Nanobody variants against a pathogenicity island protein

The target is a pathogenicity island protein, or possibly one domain of it.

Target sequence: MNKEEIKKIVVDYINKNESASYAELQWLFEKKGYDYKGKLLSCSDVCEHVVFWSGWNAEAFDLMTELLHEGVAYREPAHPLRYLMDGAALTLPKVQRAVQYKTDHWAPVVFVKGLDPELMTSQVKIKAEGTE

Starting nanobody (VHH) sequence, numbered sequentially like the target: EVQLVESGGGLVQAGGSLRLSCAASGFTFPPLAWTWYRQAPGKEREWVAAITTNGNTLYADSVKGRFTISRDNSKNTVYLQMNSLKPEDTAVYYCNVILRDDDGKKYDYWGQGTQVTVSS

Here is the predicted structure of the unmutated complex.
Amino acid sequence: MNKEEIKKIVVDYINKNESASYAELQWLFEKKGYDYKGKLLSCSDVCEHVVFWSGWNAEAFDLMTELLHEGVAYREPAHPLRYLMDGAALTLPKVQRAVQYKTDHWAPVVFVKGLDPELMTSQVKIKAEGTE
Amino acid sequence: EVQLVESGGGLVQAGGSLRLSCAASGFTFPPLAWTWYRQAPGKEREWVAAITTNGNTLYADSVKGRFTISRDNSKNTVYLQMNSLKPEDTAVYYCNVILRDDDGKKYDYWGQGTQVTVSS
């Protein structure tokens, strides 16, 4: 399955279900046979230690960035219980405050369909696991 | 059919400990996560703890540091170790399991509950 095929499937999934976690999308990729696996992290462009997800390749993370840019979905904070109920989670300490962290911390997010009501423009960065 | 049976509840003095068990059987799809919920008289059911098949855990703030969720894969059993119990922990405790079918639809199954009563 190529990137354009899986991208259409992801858009339809988010529109149908209103939102999606990285754990749900990971399951969807596995179910559809899309090659998403890698050793990269998606993190905040304002703090490289605020990690949204890990274990994907560049194409898979870039796919999600494209959806944000195209206004298909926007990121929202999520309770970590959402992720456990979706079957996967990061084991990192969780982000609790808006500070510059020195070690990786997990900020659980979901992709919500539509345009961000506040028109957020923040970007994600991709880095290799263990770049400290 | 999926069956969940809780056990280990009872009456305990404040500061004491109990270990709840939830034995599961009849899975038609692989489980994603197990959770414990509780419901006190006159209140809504509230989440207490969760554990995924991979062993990730999460706790409600009210029990963090006092309760520990764990599982035994060989017995299809999930445990809740409850230490430093308070009267506010008095509730019926429910085990819940979440399954996902081949189409991605999630199903949750509940046990009958086990009463925990903490006296002061």

All structures and outcomes described here are computed predictions, with no binding measurements behind them.

Thr53Ile is predicted to leave the nanobody a much weaker binder than the starting design, which serves as the reference. Thr53 lies in CDR2 and has no consistent contact with the target. With isoleucine there, the binder has no reliable modelled position, so the contacts do not explain the loss. The threonine hydroxyl may matter to the shape or solvation of the loop. The mutation is dropped.

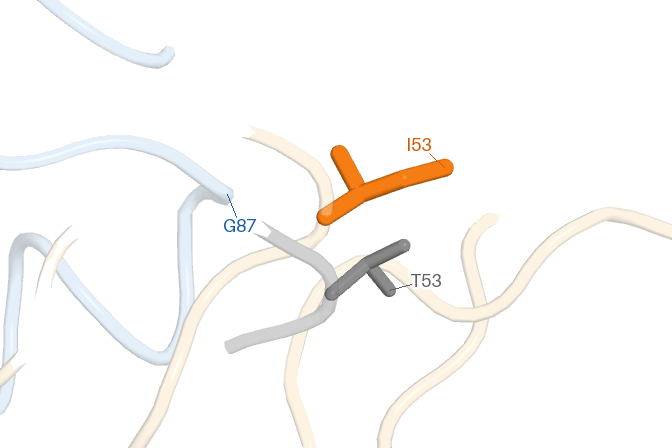
Thr53Ile near target Gly87, with the old side chain in gray, the new one in orange and target residues in blue. These views use one predicted model apiece and draw its polar contacts as dashes; only those that persist from model to model count as bonds in the text.

The predicted verdict on Lys106Arg is greatly worsened binding. In the reference, Lys106 of CDR3 forms a salt bridge with target Asp86 and a hydrogen bond to the backbone of target Met85. The variant yields no trustworthy complex. Arginine keeps the positive charge, which suggests that charge alone is not enough and that its broad, flat guanidinium group fits less well than the compact amine of lysine. Lys106 stays.

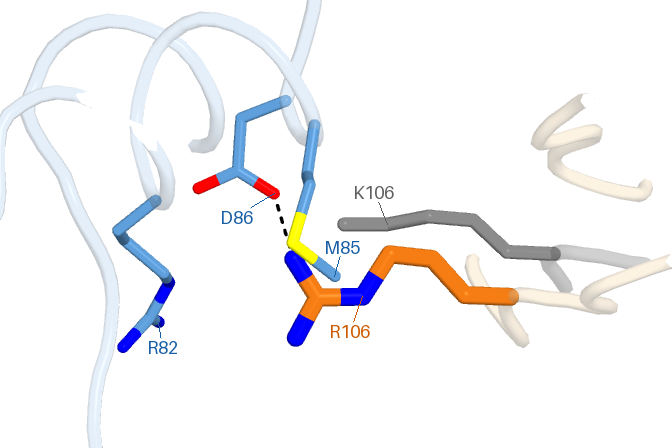
Binder mutation Lys106Arg with target Arg82, Met85 and Asp86.

Arg100Tyr brings a steep decline from the reference in computed affinity. Arg100, also in CDR3, lies against target Trp27 and hydrogen-bonds to the backbone of target Asp86. Tyrosine could in principle pack against a tryptophan, but its rigid ring may be unable to serve both partners as the flexible arginine does. The variant's placement is too uncertain to confirm this, and the reference keeps Arg100.

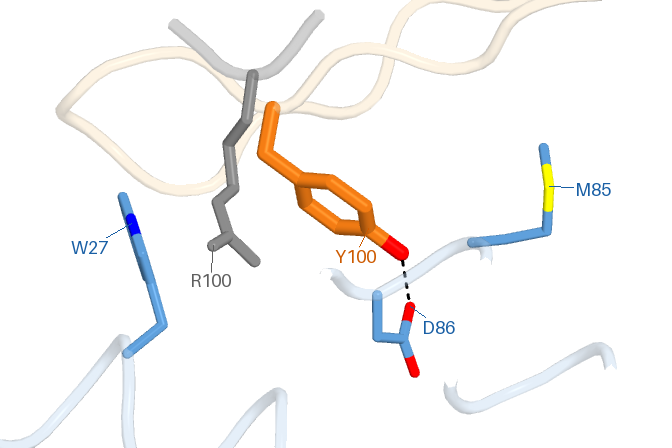
Binder mutation Arg100Tyr with target Trp27, Met85 and Asp86.

For the Thr57Arg variant, binding is expected to deteriorate. Thr57 of CDR2 only grazes target Leu84, and no dependable binding mode emerges with arginine. So light a contact says little about the cause, although exchanging a short, branched residue for a long, charged one could disturb its neighbors in the binder. The reference is unchanged.

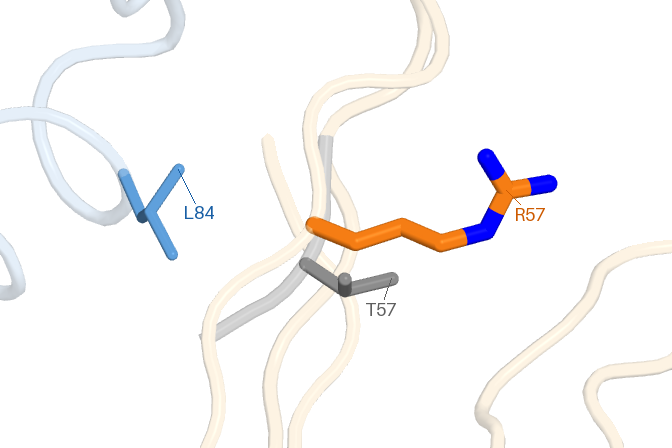
Binder mutation Thr57Arg with target Leu84.

Thr52Ile is modelled as strongly destabilizing for binding. Thr52 of CDR2 rests against target Leu84, whereas the isoleucine variant cannot be placed on the target with any certainty. A more hydrophobic residue might seem a good partner for leucine, but isoleucine also adds bulk and removes a hydroxyl, and either change could be costly here. Threonine is retained.

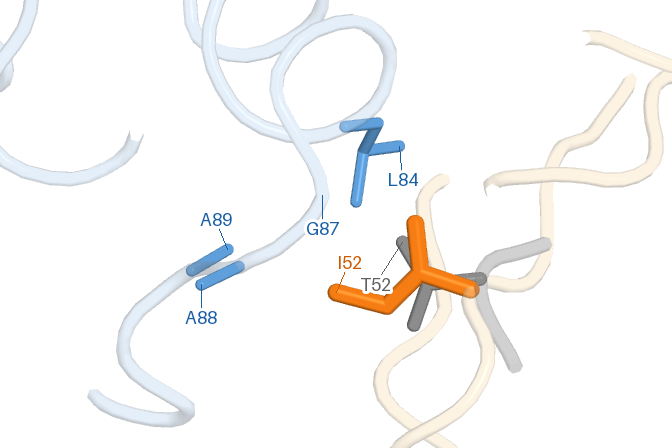
Binder mutation Thr52Ile with target Leu84, Gly87, Ala88 and Ala89.

Ala50Val/Asp103Gly leaves the nanobody a weaker binder in the prediction. In the reference, Ala50 of CDR2 sits against target Leu84, and Asp103 of CDR3 just brushes target Trp27. The variant has no well-defined bound arrangement. Valine may crowd a space suited to a methyl group, or glycine may loosen CDR3, but the two effects cannot be separated. Neither mutation is kept.

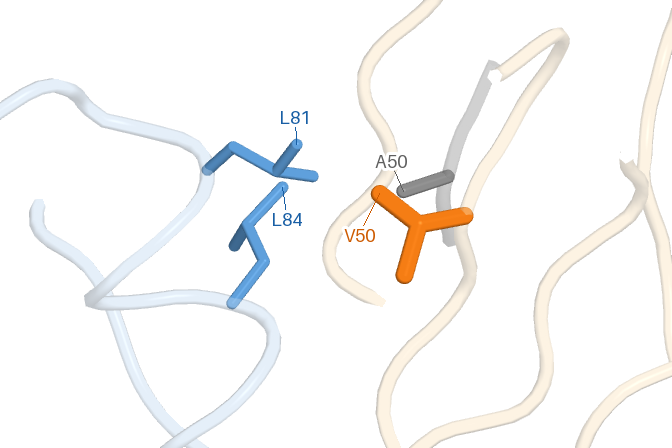
Binder mutation Ala50Val with target Leu81 and Leu84.

With Asn56Glu in the binder, the computed verdict is greatly improved binding. This CDR2 position packs against target Ala89 both as asparagine and as glutamate, so its direct contacts leave the gain unexplained. Glutamate is longer and negatively charged, which might suit the surrounding surface, but it shows no salt bridge. The Asn56Glu variant becomes the reference.

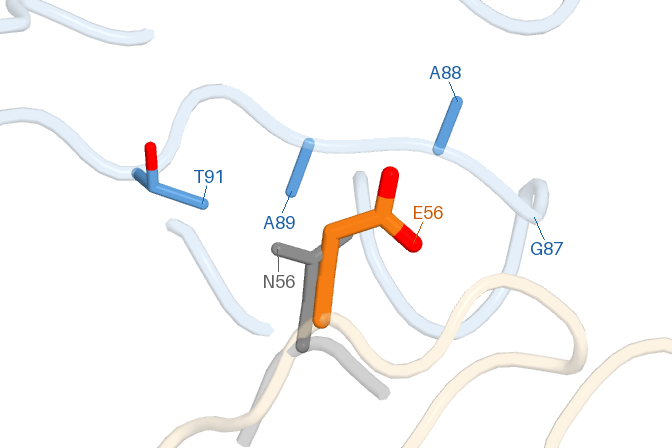
Binder mutation Asn56Glu with target Gly87, Ala88, Ala89 and Thr91.

Thr52Ile, now on the Glu56 background, shows a large decline from the reference in predicted affinity. Binder Thr52 contacts target Leu84 and Gly87 in this reference, while isoleucine holds Leu84 and loses Gly87. Nearby, binder Glu56 leaves target Ala89 for target Thr91. The larger side chain appears to shift how CDR2 meets this target loop, which would also fit the result for the same mutation in the starting design. Thr52 again stays.

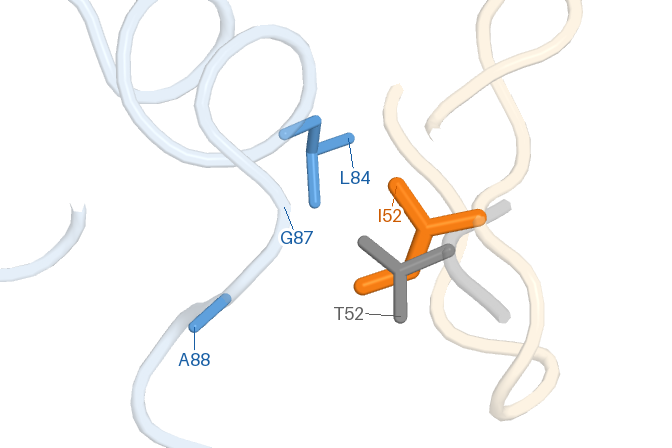
Binder mutation Thr52Ile with target Leu84, Gly87 and Ala88.

For the Thr35Leu/Leu58Ile variant, modelled binding deteriorates sharply. Thr35 of CDR1 has no persistent target contact, and leucine there makes only glancing contact with target Leu81 and Met85. Leu58 of CDR2 is well surrounded in the reference, lying against target Pro80, Leu81, Leu84 and Lys94. Isoleucine keeps Pro80 and Leu84 but loses Leu81 and Lys94, and binder Leu32 also parts from target Asp86. Moving the side-chain branch closer to the backbone plausibly spoils the fit at position 58, though Thr35Leu may share the responsibility. Both mutations are discarded.

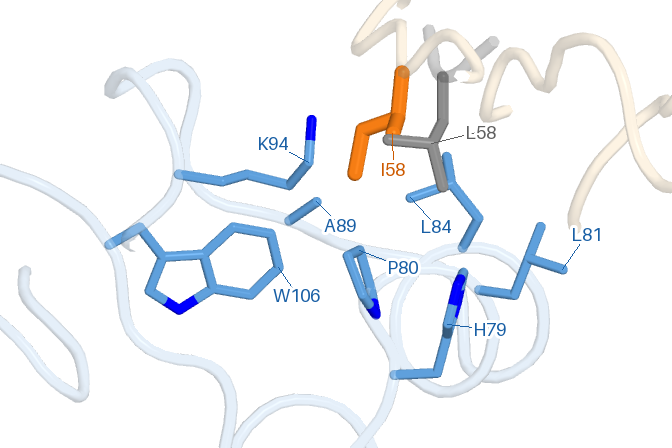
Binder mutation Leu58Ile with target residues including Pro80, Leu81, Leu84 and Lys94.

Leu58Asn is predicted to be strongly destabilizing for binding. The target patch that binder Leu58 covers is largely nonpolar, formed by Pro80, Leu81 and Leu84 together with Lys94. Asparagine has roughly the outline of leucine but ends in a polar amide, which is probably costly to bury there. The variant gives no credible complex from which to read new contacts, and it is set aside.

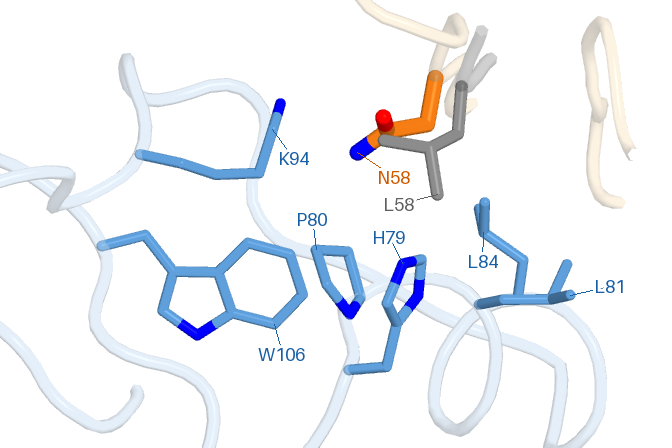
Binder mutation Leu58Asn with target residues including Pro80, Leu81, Leu84 and Lys94.

Ile51Met/Glu56Leu is expected to leave the nanobody a weaker binder. Both CDR2 positions keep their partners: residue 51 still only skims target Leu84, and residue 56 still lies against target Ala89. The contacts therefore offer no clear cause. A preference for glutamate at position 56 would agree with the Asn56Glu result, but the methionine could also contribute. The reference retains Ile51 and Glu56.

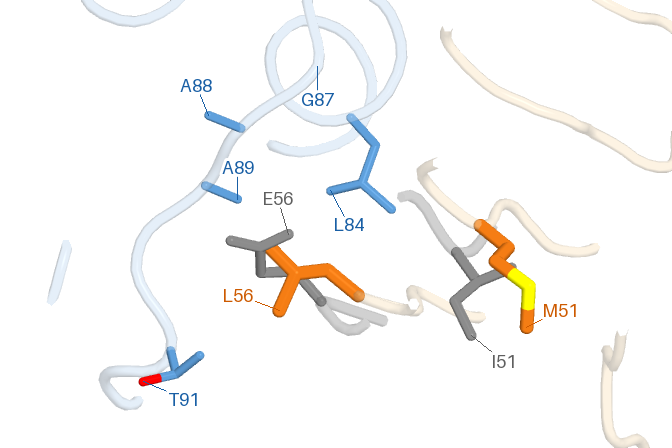
Binder mutations Ile51Met/Glu56Leu with target Leu84, Gly87, Ala88, Ala89 and Thr91.

The computed verdict on Leu58His/Ile98Phe is much worsened binding. In the reference, binder Leu58 covers the patch around target Pro80, Leu81 and Leu84, and Ile98 of CDR3 packs against target Met85. Both aliphatic side chains become flat rings, and the binder's position on the target becomes uncertain. The polarity of histidine, the bulk of phenylalanine or both could be responsible. Neither mutation is carried forward.

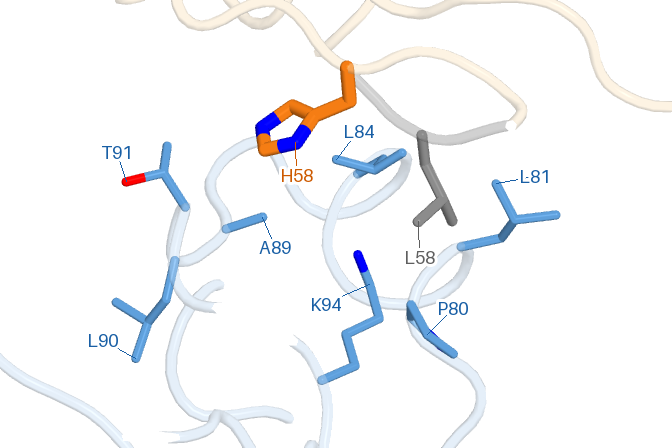
Binder mutation Leu58His with target residues including Pro80, Leu81, Leu84 and Lys94.

Leu58Met falls far below the reference in predicted affinity. Methionine still reaches target Pro80 and Leu84 but gives up Leu81 and Lys94, as isoleucine does. Elsewhere, binder Leu32 loses target Asp86 and binder Glu56 loses target Ala89. Because this is a lone mutation that preserves nonpolar character, it suggests that the patch needs the forked shape of leucine as well as its hydrophobicity. Leu58 remains.

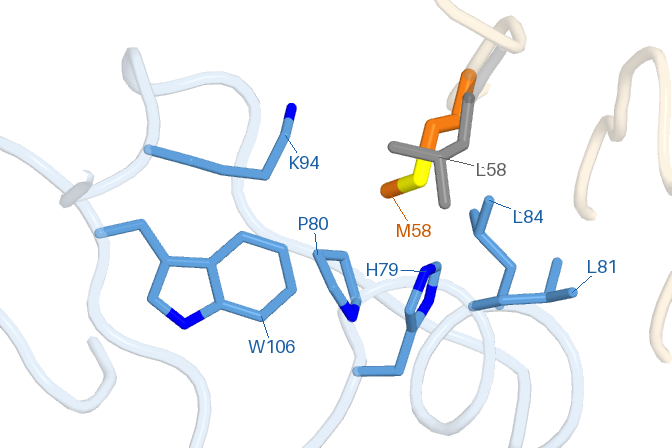
Binder mutation Leu58Met with target residues including Pro80, Leu81, Leu84 and Lys94.

For the Thr52Leu variant, binding is predicted to deteriorate greatly. Binder Thr52 fits against target Leu84 and Gly87, and with leucine no reliable complex is obtained. Leucine and isoleucine branch differently yet both fare badly here, so the likelier cause is something they share, either greater size or the missing hydroxyl. The reference stays as it is.

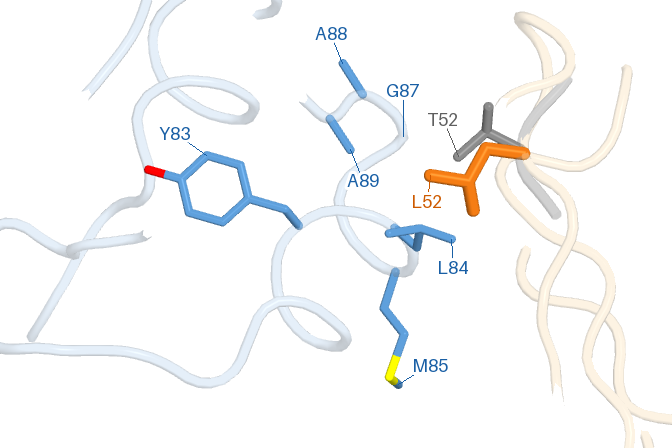
Binder mutation Thr52Leu, overlaid on the reference pose, with target residues including Leu84, Gly87, Ala88 and Ala89.

Ala33Ser/Asp108His is modelled as stabilizing for binding. Ala33 of CDR1 makes only faint contact with target Leu84 and Met85, whereas serine forms a hydrogen bond to the backbone of Leu84, adding a polar anchor with little extra bulk. Asp108 of CDR3 has no stable target contact, and histidine there lightly touches target Met85 while removing a negative charge from the binder. The new hydrogen bond is a plausible source of the gain, but neither mutation is tested alone. Both are kept.

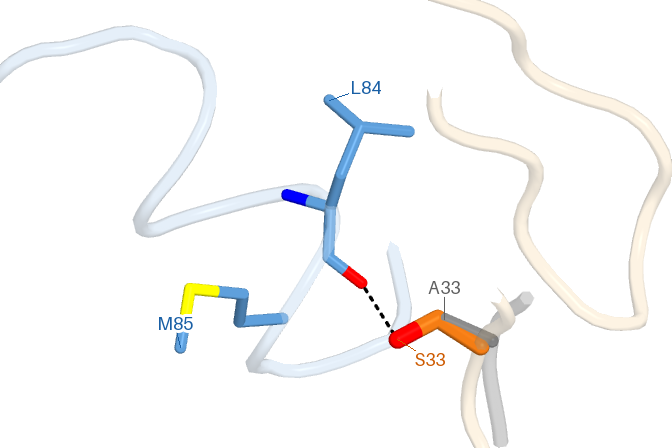
Binder mutation Ala33Ser with target Leu84 and Met85.

The best design overall is Ala33Ser/Asn56Glu/Asp108His. It is predicted to bind far better than the starting nanobody, and its interface is modelled with confidence.

Final sequence: EVQLVESGGGLVQAGGSLRLSCAASGFTFPPLSWTWYRQAPGKEREWVAAITTNGETLYADSVKGRFTISRDNSKNTVYLQMNSLKPEDTAVYYCNVILRDDDGKKYHYWGQGTQVTVSS

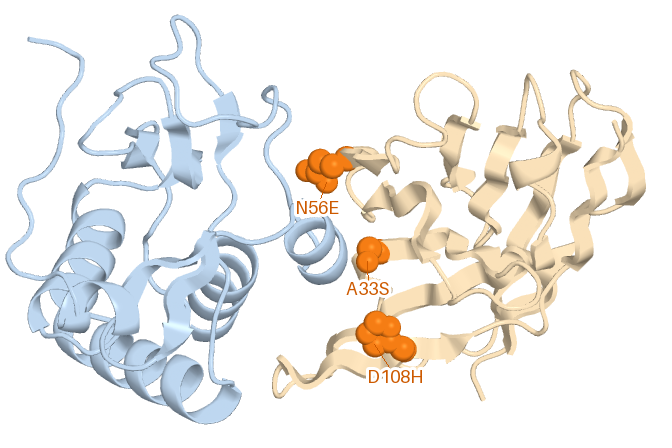
The whole final complex, with the target in pale blue, the binder in pale orange and the side chains that differ from the start as orange spheres.

The predictions favor a binder that fits closely around the nonpolar helical residues Pro80, Leu81, Leu84 and Met85 of the target and follows the adjoining loop through Gly87 and Ala89. CDR2 supplies much of this fit, with leucine at position 58 over the hydrophobic patch, small residues at Ala50 and Thr52 against target Leu84, and glutamate at position 56 beside target Ala89. Around them, framework Trp47 covers target His79 and Leu81, binder Ile98 meets target Met85, and binder Leu32 meets target Gly87. Serine at binder position 33, bonded to the backbone of target Leu84, is favored in combination with His108.

In CDR3, the predictions favor arginine at position 100 against target Trp27 and lysine at position 106 for the salt bridge to target Asp86, even though that lysine lies near the like charge of target Arg82 in the final complex. The backbone of binder Asp102 adds a hydrogen bond to target Lys31. The changes they argue against are larger aliphatic residues at position 52, polar or differently shaped replacements for Leu58, tyrosine at 100 and arginine at 106. Isoleucine at 53 and arginine at 57 are also disfavored, although the threonines they replace have little or no contact with the target. Even conservative exchanges can carry a large predicted cost at this site, so side-chain shape deserves as much attention as charge or hydrophobicity.